Mutational analysis of an antibody Fv against a gamma-glutamylcyclotransferase family protein

The target was a gamma-glutamylcyclotransferase family protein from the Terrabacteria group: MERVFVYGTLKRGERNHALVAGRVQRVVPGYAEGFALYHLPAGGERPYAYPAMVRGEGRVYGEVLFLPGEALPLLDALEEEGEEYRRERILVHTEEGPMEAWAYLYLRDLGEALPLPKGVWPP

The starting Fv, numbered sequentially along each chain, was: VH: QVQLVQSGAEVKKPGASVKVSCKASGYISSRDFINWVRQAPGQGLEWMGDILFKYGEAQYDKKFQGRVTMTRDTSISTAYMELSRLRSDDTAVYYCARSVRKRKAFGGMDVWGQGTTVTVSS VL: DIQMTQSPSFLSASVGDRVTITCRASQGIGSILAWYQQKPEKAPKRLIYAARTLQSGVPSRFSGSGSGTEFTLTISSLQPEDFATYYCQQVYSLPPTFGQGTKLEIK

Predicted complex (target, then binder):
Amino acid sequence: MERVFVYGTLKRGERNHALVAGRVQRVVPGYAEGFALYHLPAGGERPYAYPAMVRGEGRVYGEVLFLPGEALPLLDALEEEGEEYRRERILVHTEEGPMEAWAYLYLRDLGEALPLPKGVWPP
Amino acid sequence: QVQLVQSGAEVKKPGASVKVSCKASGYISSRDFINWVRQAPGQGLEWMGDILFKYGEAQYDKKFQGRVTMTRDTSISTAYMELSRLRSDDTAVYYCARSVRKRKAFGGMDVWGQGTTVTVSS
Amino acid sequence: DIQMTQSPSFLSASVGDRVTITCRASQGIGSILAWYQQKPEKAPKRLIYAARTLQSGVPSRFSGSGSGTEFTLTISSLQPEDFATYYCQQVYSLPPTFGQGTKLEIK
């Protein structure tokens, strides 16, 4: 069983959750310290807006998805792992205590991305 | 450029199974899904499911859950769709089609196989 | 499931006409919509993705517009080879559902 911290389009009720919803066992709200969140608006090569999380000062809110390891390739494909995002282990604080989870950190230049200082996407 | 070539037409009796193949030429990336879409005579397009080709992870429409299995053999660049417990209303053309993810975007199905006619009759 | 409703279901038009086909989603899908052309006894061919982006090799007379729940495919000057059935598809969520199709006949 793997844990994945999601802060954008993979959250419950967001557009990409359906790709893994049938595999998700549990969802636990949480947040990660030591990260900054940005909004990447639709336009140019982006057909829709989505967030970027990078290491930095701040706190990012999201959800921990519990899912089988076989689902990780679906997430990696969605996130263009190794090109647009990198999957890394991070510490997530939840009401069940701290836990390690995979998270997708943004790899590309932020350009004119809009900061989200409250750490919540969508803005 | 990727091309998809499907196996030939099949005639089956009710209760049988059918397995349709879809051979890909060209490069299939780790982000490429092979979708299966069917079209009954005179009807529209109906998505059945897909498979993430390199990893073999499949997802099915609820309508077909329990009757359909999607697999692949990466050594021969071939995807398969098997539909069991066939009924007369499974008579259709079955297409395989590639979809590609780029920057979290789904563009739909950019490459289609030629289709495989499956006829289910007594 | 997100339902996609096309209108009209059937359309007859003359060469040179401007033709518009609409597609309505039962809930918002952003711009995550594709359009396909299917000629008789042939596989579908993608014309447009991301609601507005023309597939390479597709004539410039084809265009797409819309976002949210309302989308259109426009053929600015109908040609004889445009006789076909046209489908929209949302690719926003699973299952990625198709509209019922619009059959276009050329007078």

All structures and binding outcomes were computed predictions, not measurements.

1. With heavy-chain S30->L and R103->Y, modelled binding stayed about level with the starting design. Position 30 only grazed target A77 with either side chain. The tyrosine replaced the arginine's salt bridge to target E45 with a hydrogen bond, lay against E45 and R46, and kept the backbone hydrogen bond to E80. Removing a positive charge near target R108 may have offset the lost bridge. Neither mutation was kept.

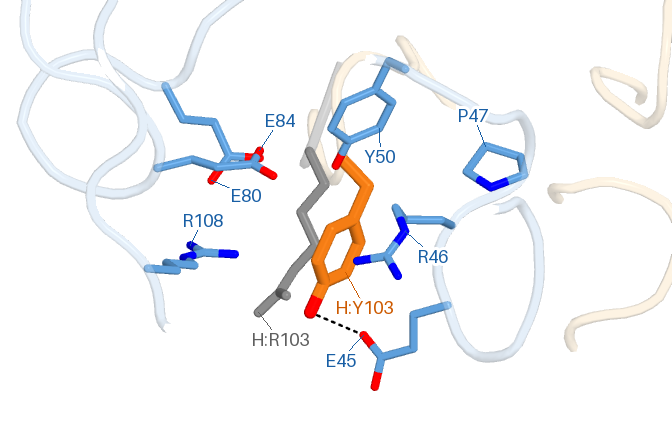
Heavy-chain R103->Y, with the old side chain in gray, the new one in orange and target residues, including E45, R46, E80 and R108, in blue. Throughout, dashed lines are the polar contacts of just the one model drawn; the discussion ignores those that don't recur across predictions.

2. With heavy-chain E57->A and R101->G, the predicted complex seemed far more loosely bound. The glutamate had formed a salt bridge with target R23 and touched E70 and L74, while the arginine had rested on target A77 and L78. Shortening both plausibly removed useful contact, but the mutant could not be placed reliably, and it was discarded.

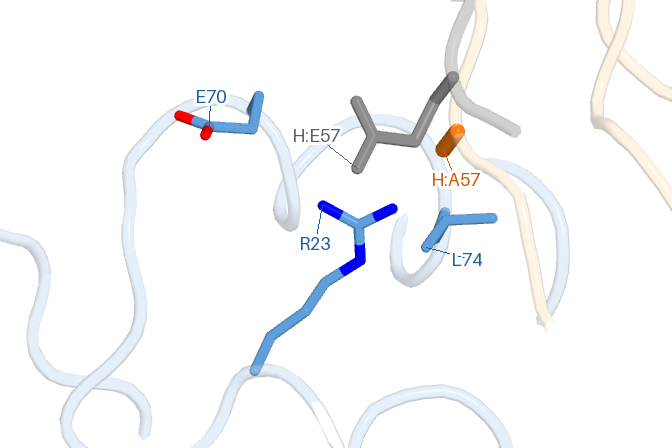
Heavy-chain E57->A with target R23, E70 and L74.

3. When light-chain L94->F was introduced, the computed complex was weaker. The leucine, in CDR-L3, had lain against target L19. The mutant's binding geometry was too uncertain to explain the loss, and leucine was retained.

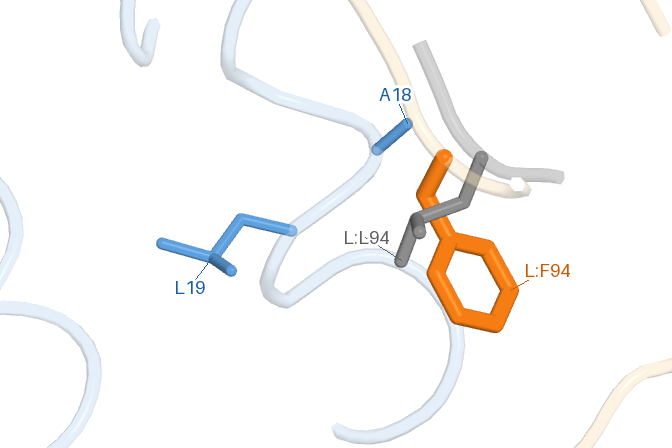
Light-chain L94->F beside target A18 and L19.

4. Next to the best design so far, still the starting one, the mutant with heavy-chain L52->F and R103->D was predicted to bind far worse. No dependable structure emerged. Phenylalanine may have crowded the leucine's site on target P73, L74 and A77, or aspartate may have been repelled by target E45, the arginine's former partner. Both mutations were dropped.

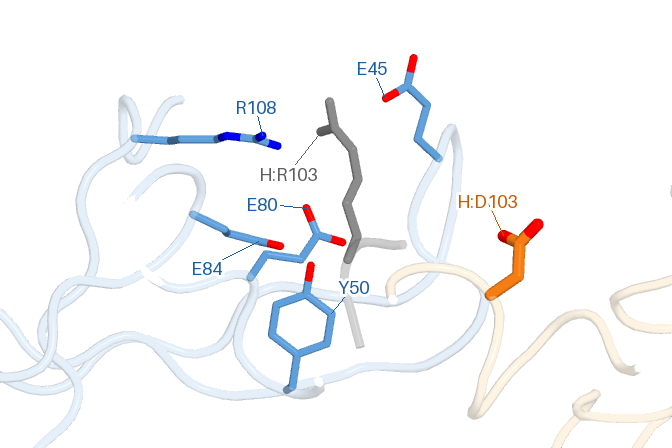
Heavy-chain R103->D, laid onto the earlier design's pose, with target E45, E80, E84 and R108.

5. Heavy-chain E57->D and F106->Y marked a regression in predicted binding. The shorter aspartate might have reached target R23 less easily, whereas the phenylalanine had made no consistent target contact. With the mutant's placement uncertain, neither mutation could be singled out, and neither was kept.

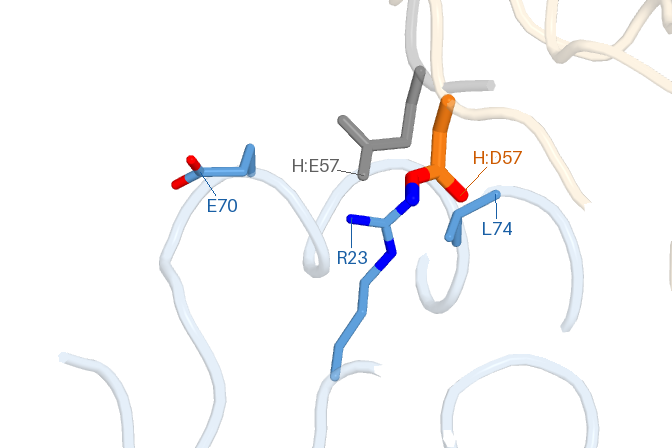
Heavy-chain E57->D near target R23, E70 and L74.

6. According to the model, heavy-chain R101->M moved binding upward. Like the arginine, this CDR-H3 methionine rested on target A77 and L78, so the gain probably came from covering a nonpolar patch without burying a charge. Elsewhere, heavy-chain R31 gained a salt bridge to target E80 and light-chain Y92 a backbone hydrogen bond to target R15, while heavy-chain A105 lost touch with target P47. This mutant became the best design so far.

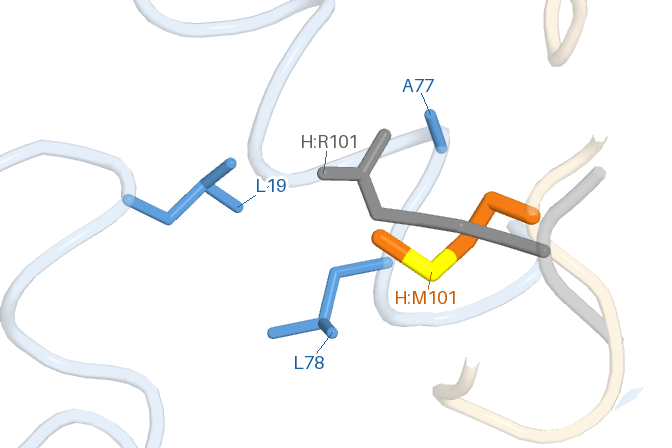
Heavy-chain R101->M with target L19, A77 and L78.

7. With heavy-chain E57->V and light-chain G30->L, the modelled complex seemed more tightly bound. The valine gave up the salt bridge to target R23 and the contact with E70 but stayed against L74. The leucine, in CDR-L1, reached target Y48, where glycine had made no lasting contact. Nonpolar packing at either site could have supplied the gain, and both mutations were carried forward.

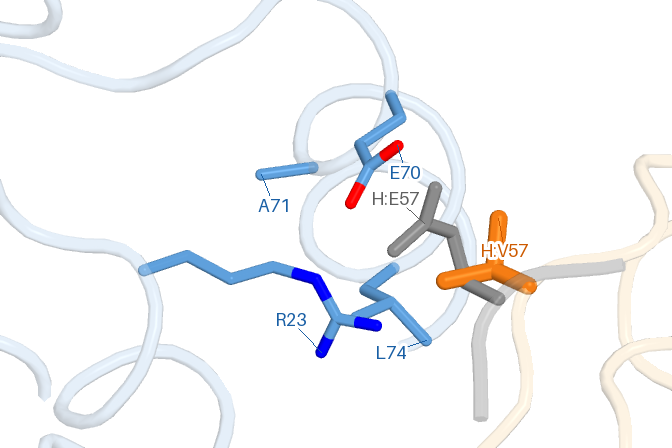
Heavy-chain E57->V with target R23, E70, A71 and L74.

8. When heavy-chain M101->Q was introduced, the predicted complex was far weaker. Glutamine still touched target A77 but no longer L78. Among other shifts, heavy-chain R31 lost its salt bridge to target E80, and heavy-chain K104 its backbone hydrogen bond to target Y48. Since glutamine resembles methionine in size, its polar amide was the likely problem. Methionine was retained.

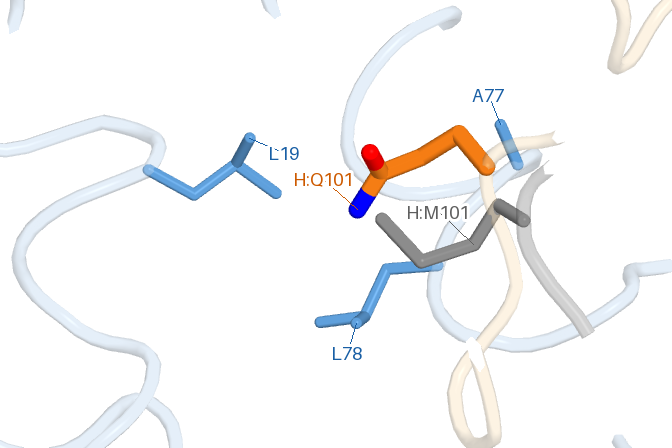
Heavy-chain M101->Q beside target L19, A77 and L78.

9. Next to the best design so far, the mutant with heavy-chain R103->G and light-chain L30->I was expected to bind worse. Glycine kept the backbone hydrogen bond to target E80 but forfeited the arginine's salt bridge, by then with target E84, and heavy-chain R31 lost its bridge to target E83. Isoleucine still met target Y48, which made glycine the likelier, though unproven, cause. Both mutations were dropped.

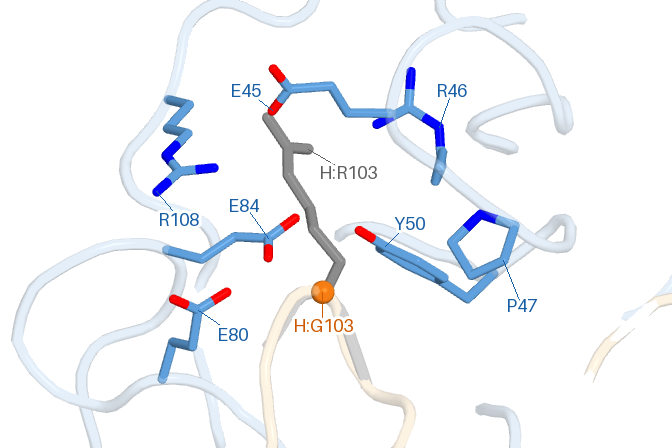
Heavy-chain R103->G among target E45, R46, E80, E84 and R108.

10. Heavy-chain G107->Y was a predicted improvement on the best design so far. The glycine, in CDR-H3, had not engaged the target consistently, and the tyrosine only brushed target E45 and P47. Such slight contact did not readily explain the gain. The mutation was carried forward.

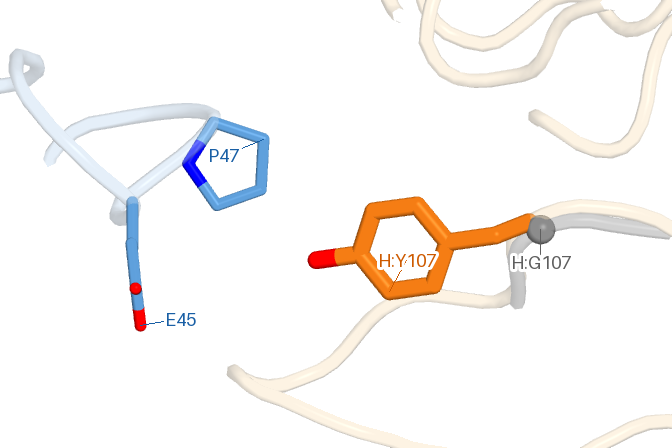
Heavy-chain G107->Y near target E45 and P47.

11. In the model, binding rose after light-chain I32->L and Y92->G. The leucine lay against target P47, whereas the isoleucine had been touching target Y48. Glycine lost the ring's packing against target R15 but held that residue through a backbone hydrogen bond. Leucine's different branching may have suited the target loop better, although this pair alone could not show it. Both mutations were kept.

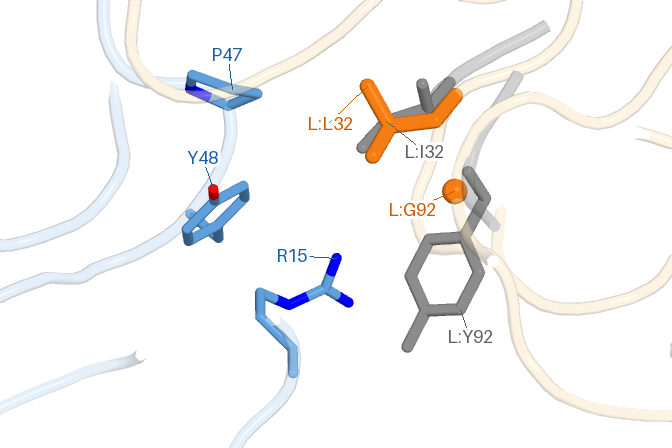
Light-chain I32->L and Y92->G with target R15, P47 and Y48.

12. With light-chain G92->Y, the computed complex seemed about as tightly bound. The restored ring leaned on target R15 and the backbone hydrogen bond persisted, while heavy-chain R103 lost its packing against target E45. The ring thus appeared dispensable, pointing to light-chain I32->L as the source of the preceding gain. Glycine was retained.

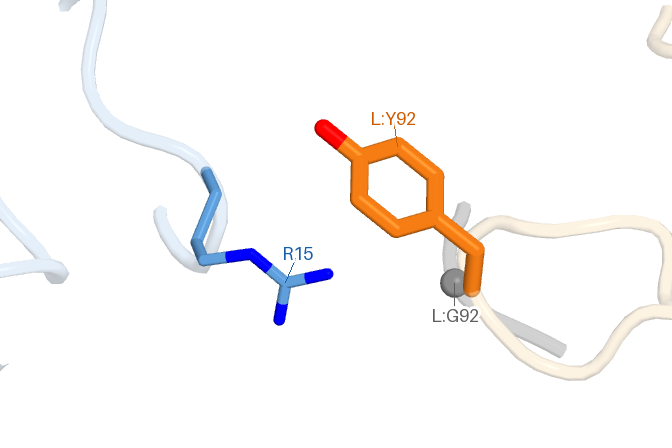
Light-chain G92->Y beside target R15.

13. When light-chain L94->F was introduced into this later background, predicted binding was essentially no different. The leucine by then touched target A18 rather than L19, and phenylalanine made no persistent contact. Given the loss in mutant 3, the position's importance seemed to depend on the rest of the interface. The mutation was not adopted.

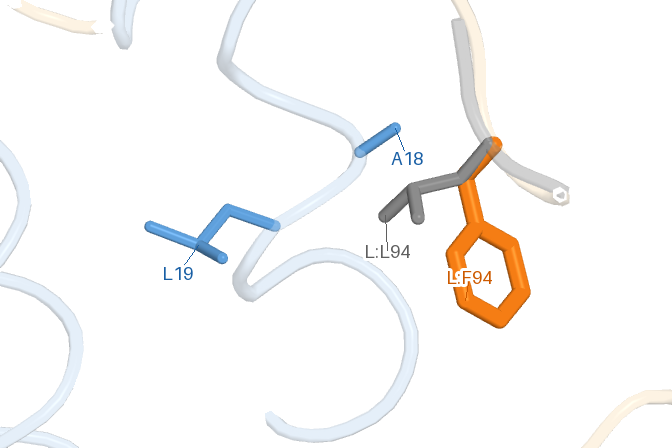
Light-chain L94->F with target A18 and L19.

14. Next to the best design so far, the heavy-chain Y55->F mutant was predicted to bind about equally well. Either ring at this CDR-H2 position sat against target P73, suggesting that the hydroxyl contributed little. Tyrosine stayed.

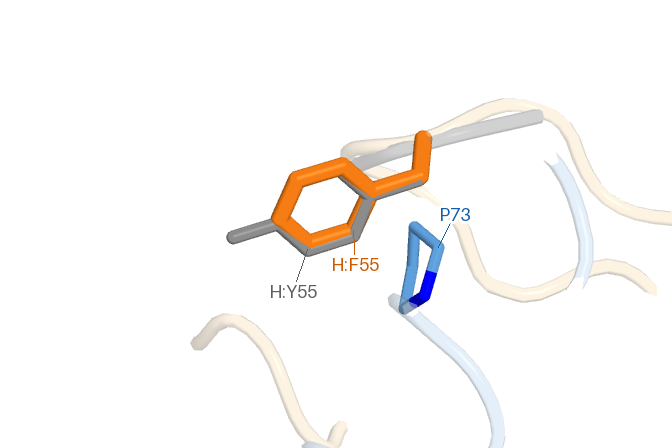
Heavy-chain Y55->F beside target P73.

15. Light-chain G92->Y and L94->F together brought no appreciable change in computed binding. As in mutants 12 and 13, tyrosine added packing against target R15 and phenylalanine lost the contact with target A18. Neither was kept.

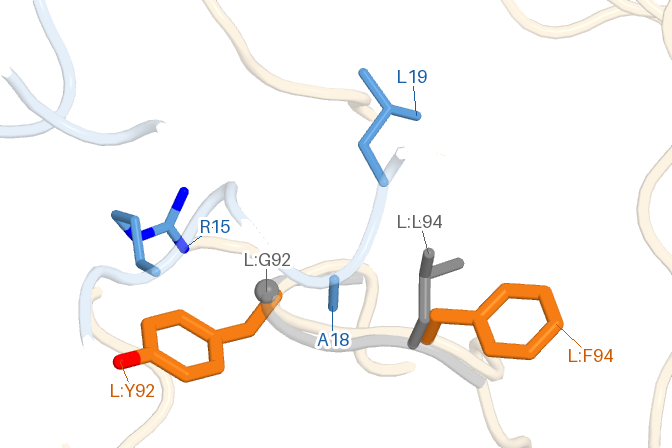
Light-chain G92->Y and L94->F with target R15, A18 and L19.

16. After heavy-chain A58->T and M101->I, modelled binding moved neither clearly up nor down. Threonine preserved the backbone hydrogen bond to target R23, isoleucine covered target A77 and L78 as methionine had, and heavy-chain K102 gained a salt bridge to target E45. Another nonpolar side chain thus appeared acceptable at heavy-chain position 101, but the mutant was not adopted.

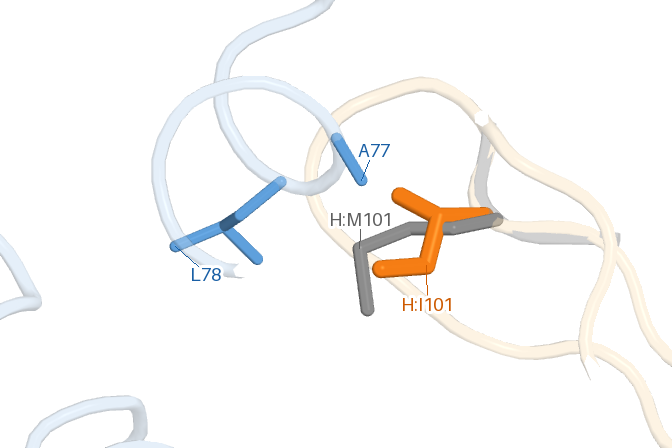
Heavy-chain M101->I with target A77 and L78.

The best design overall was mutant 11, which carried heavy-chain E57->V, R101->M and G107->Y with light-chain G30->L, I32->L and Y92->G. It was predicted to bind far better than the starting design, and its interface was modelled with confidence.

Its sequence was: VH: QVQLVQSGAEVKKPGASVKVSCKASGYISSRDFINWVRQAPGQGLEWMGDILFKYGVAQYDKKFQGRVTMTRDTSISTAYMELSRLRSDDTAVYYCARSVMKRKAFYGMDVWGQGTTVTVSS VL: DIQMTQSPSFLSASVGDRVTITCRASQGILSLLAWYQQKPEKAPKRLIYAARTLQSGVPSRFSGSGSGTEFTLTISSLQPEDFATYYCQQVGSLPPTFGQGTKLEIK

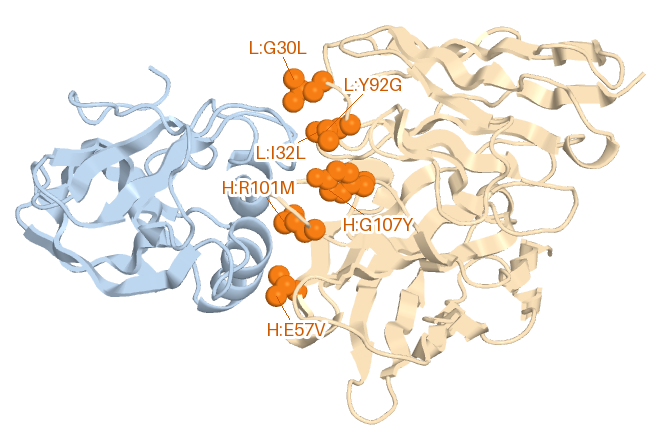
The whole final complex, with the target in pale blue, the binder in pale orange and side chains that differ from the start as orange spheres.

The predictions favored nonpolar cover for the target's helical P73, L74, A77 and L78, supplied by heavy-chain F33, L52, Y55, V57 and M101. The evidence was clearest at heavy-chain position 101, where methionine, and apparently isoleucine, suited the surface. They also favored leucines at light-chain positions 30 and 32, against target Y48 and P47, and tyrosine at heavy-chain position 107.

The target's acidic residues were met by positive side chains: heavy-chain R31 paired with target E80, heavy-chain R103 with target E45 and E84, and heavy-chain K104 with target E79. Of these, only R103 was varied, and tyrosine seemed a tolerable substitute. Heavy-chain position 58 and light-chain position 92 made backbone hydrogen bonds and accepted the side chains tried.

The predictions argued against glutamine or arginine at heavy-chain position 101 and, in the starting background, phenylalanine at light-chain position 94. Less certainly, because these mutations came in pairs, they disfavored heavy chains with glycine at 101, aspartate or glycine at 103, alanine or aspartate at 57, or phenylalanine at 52.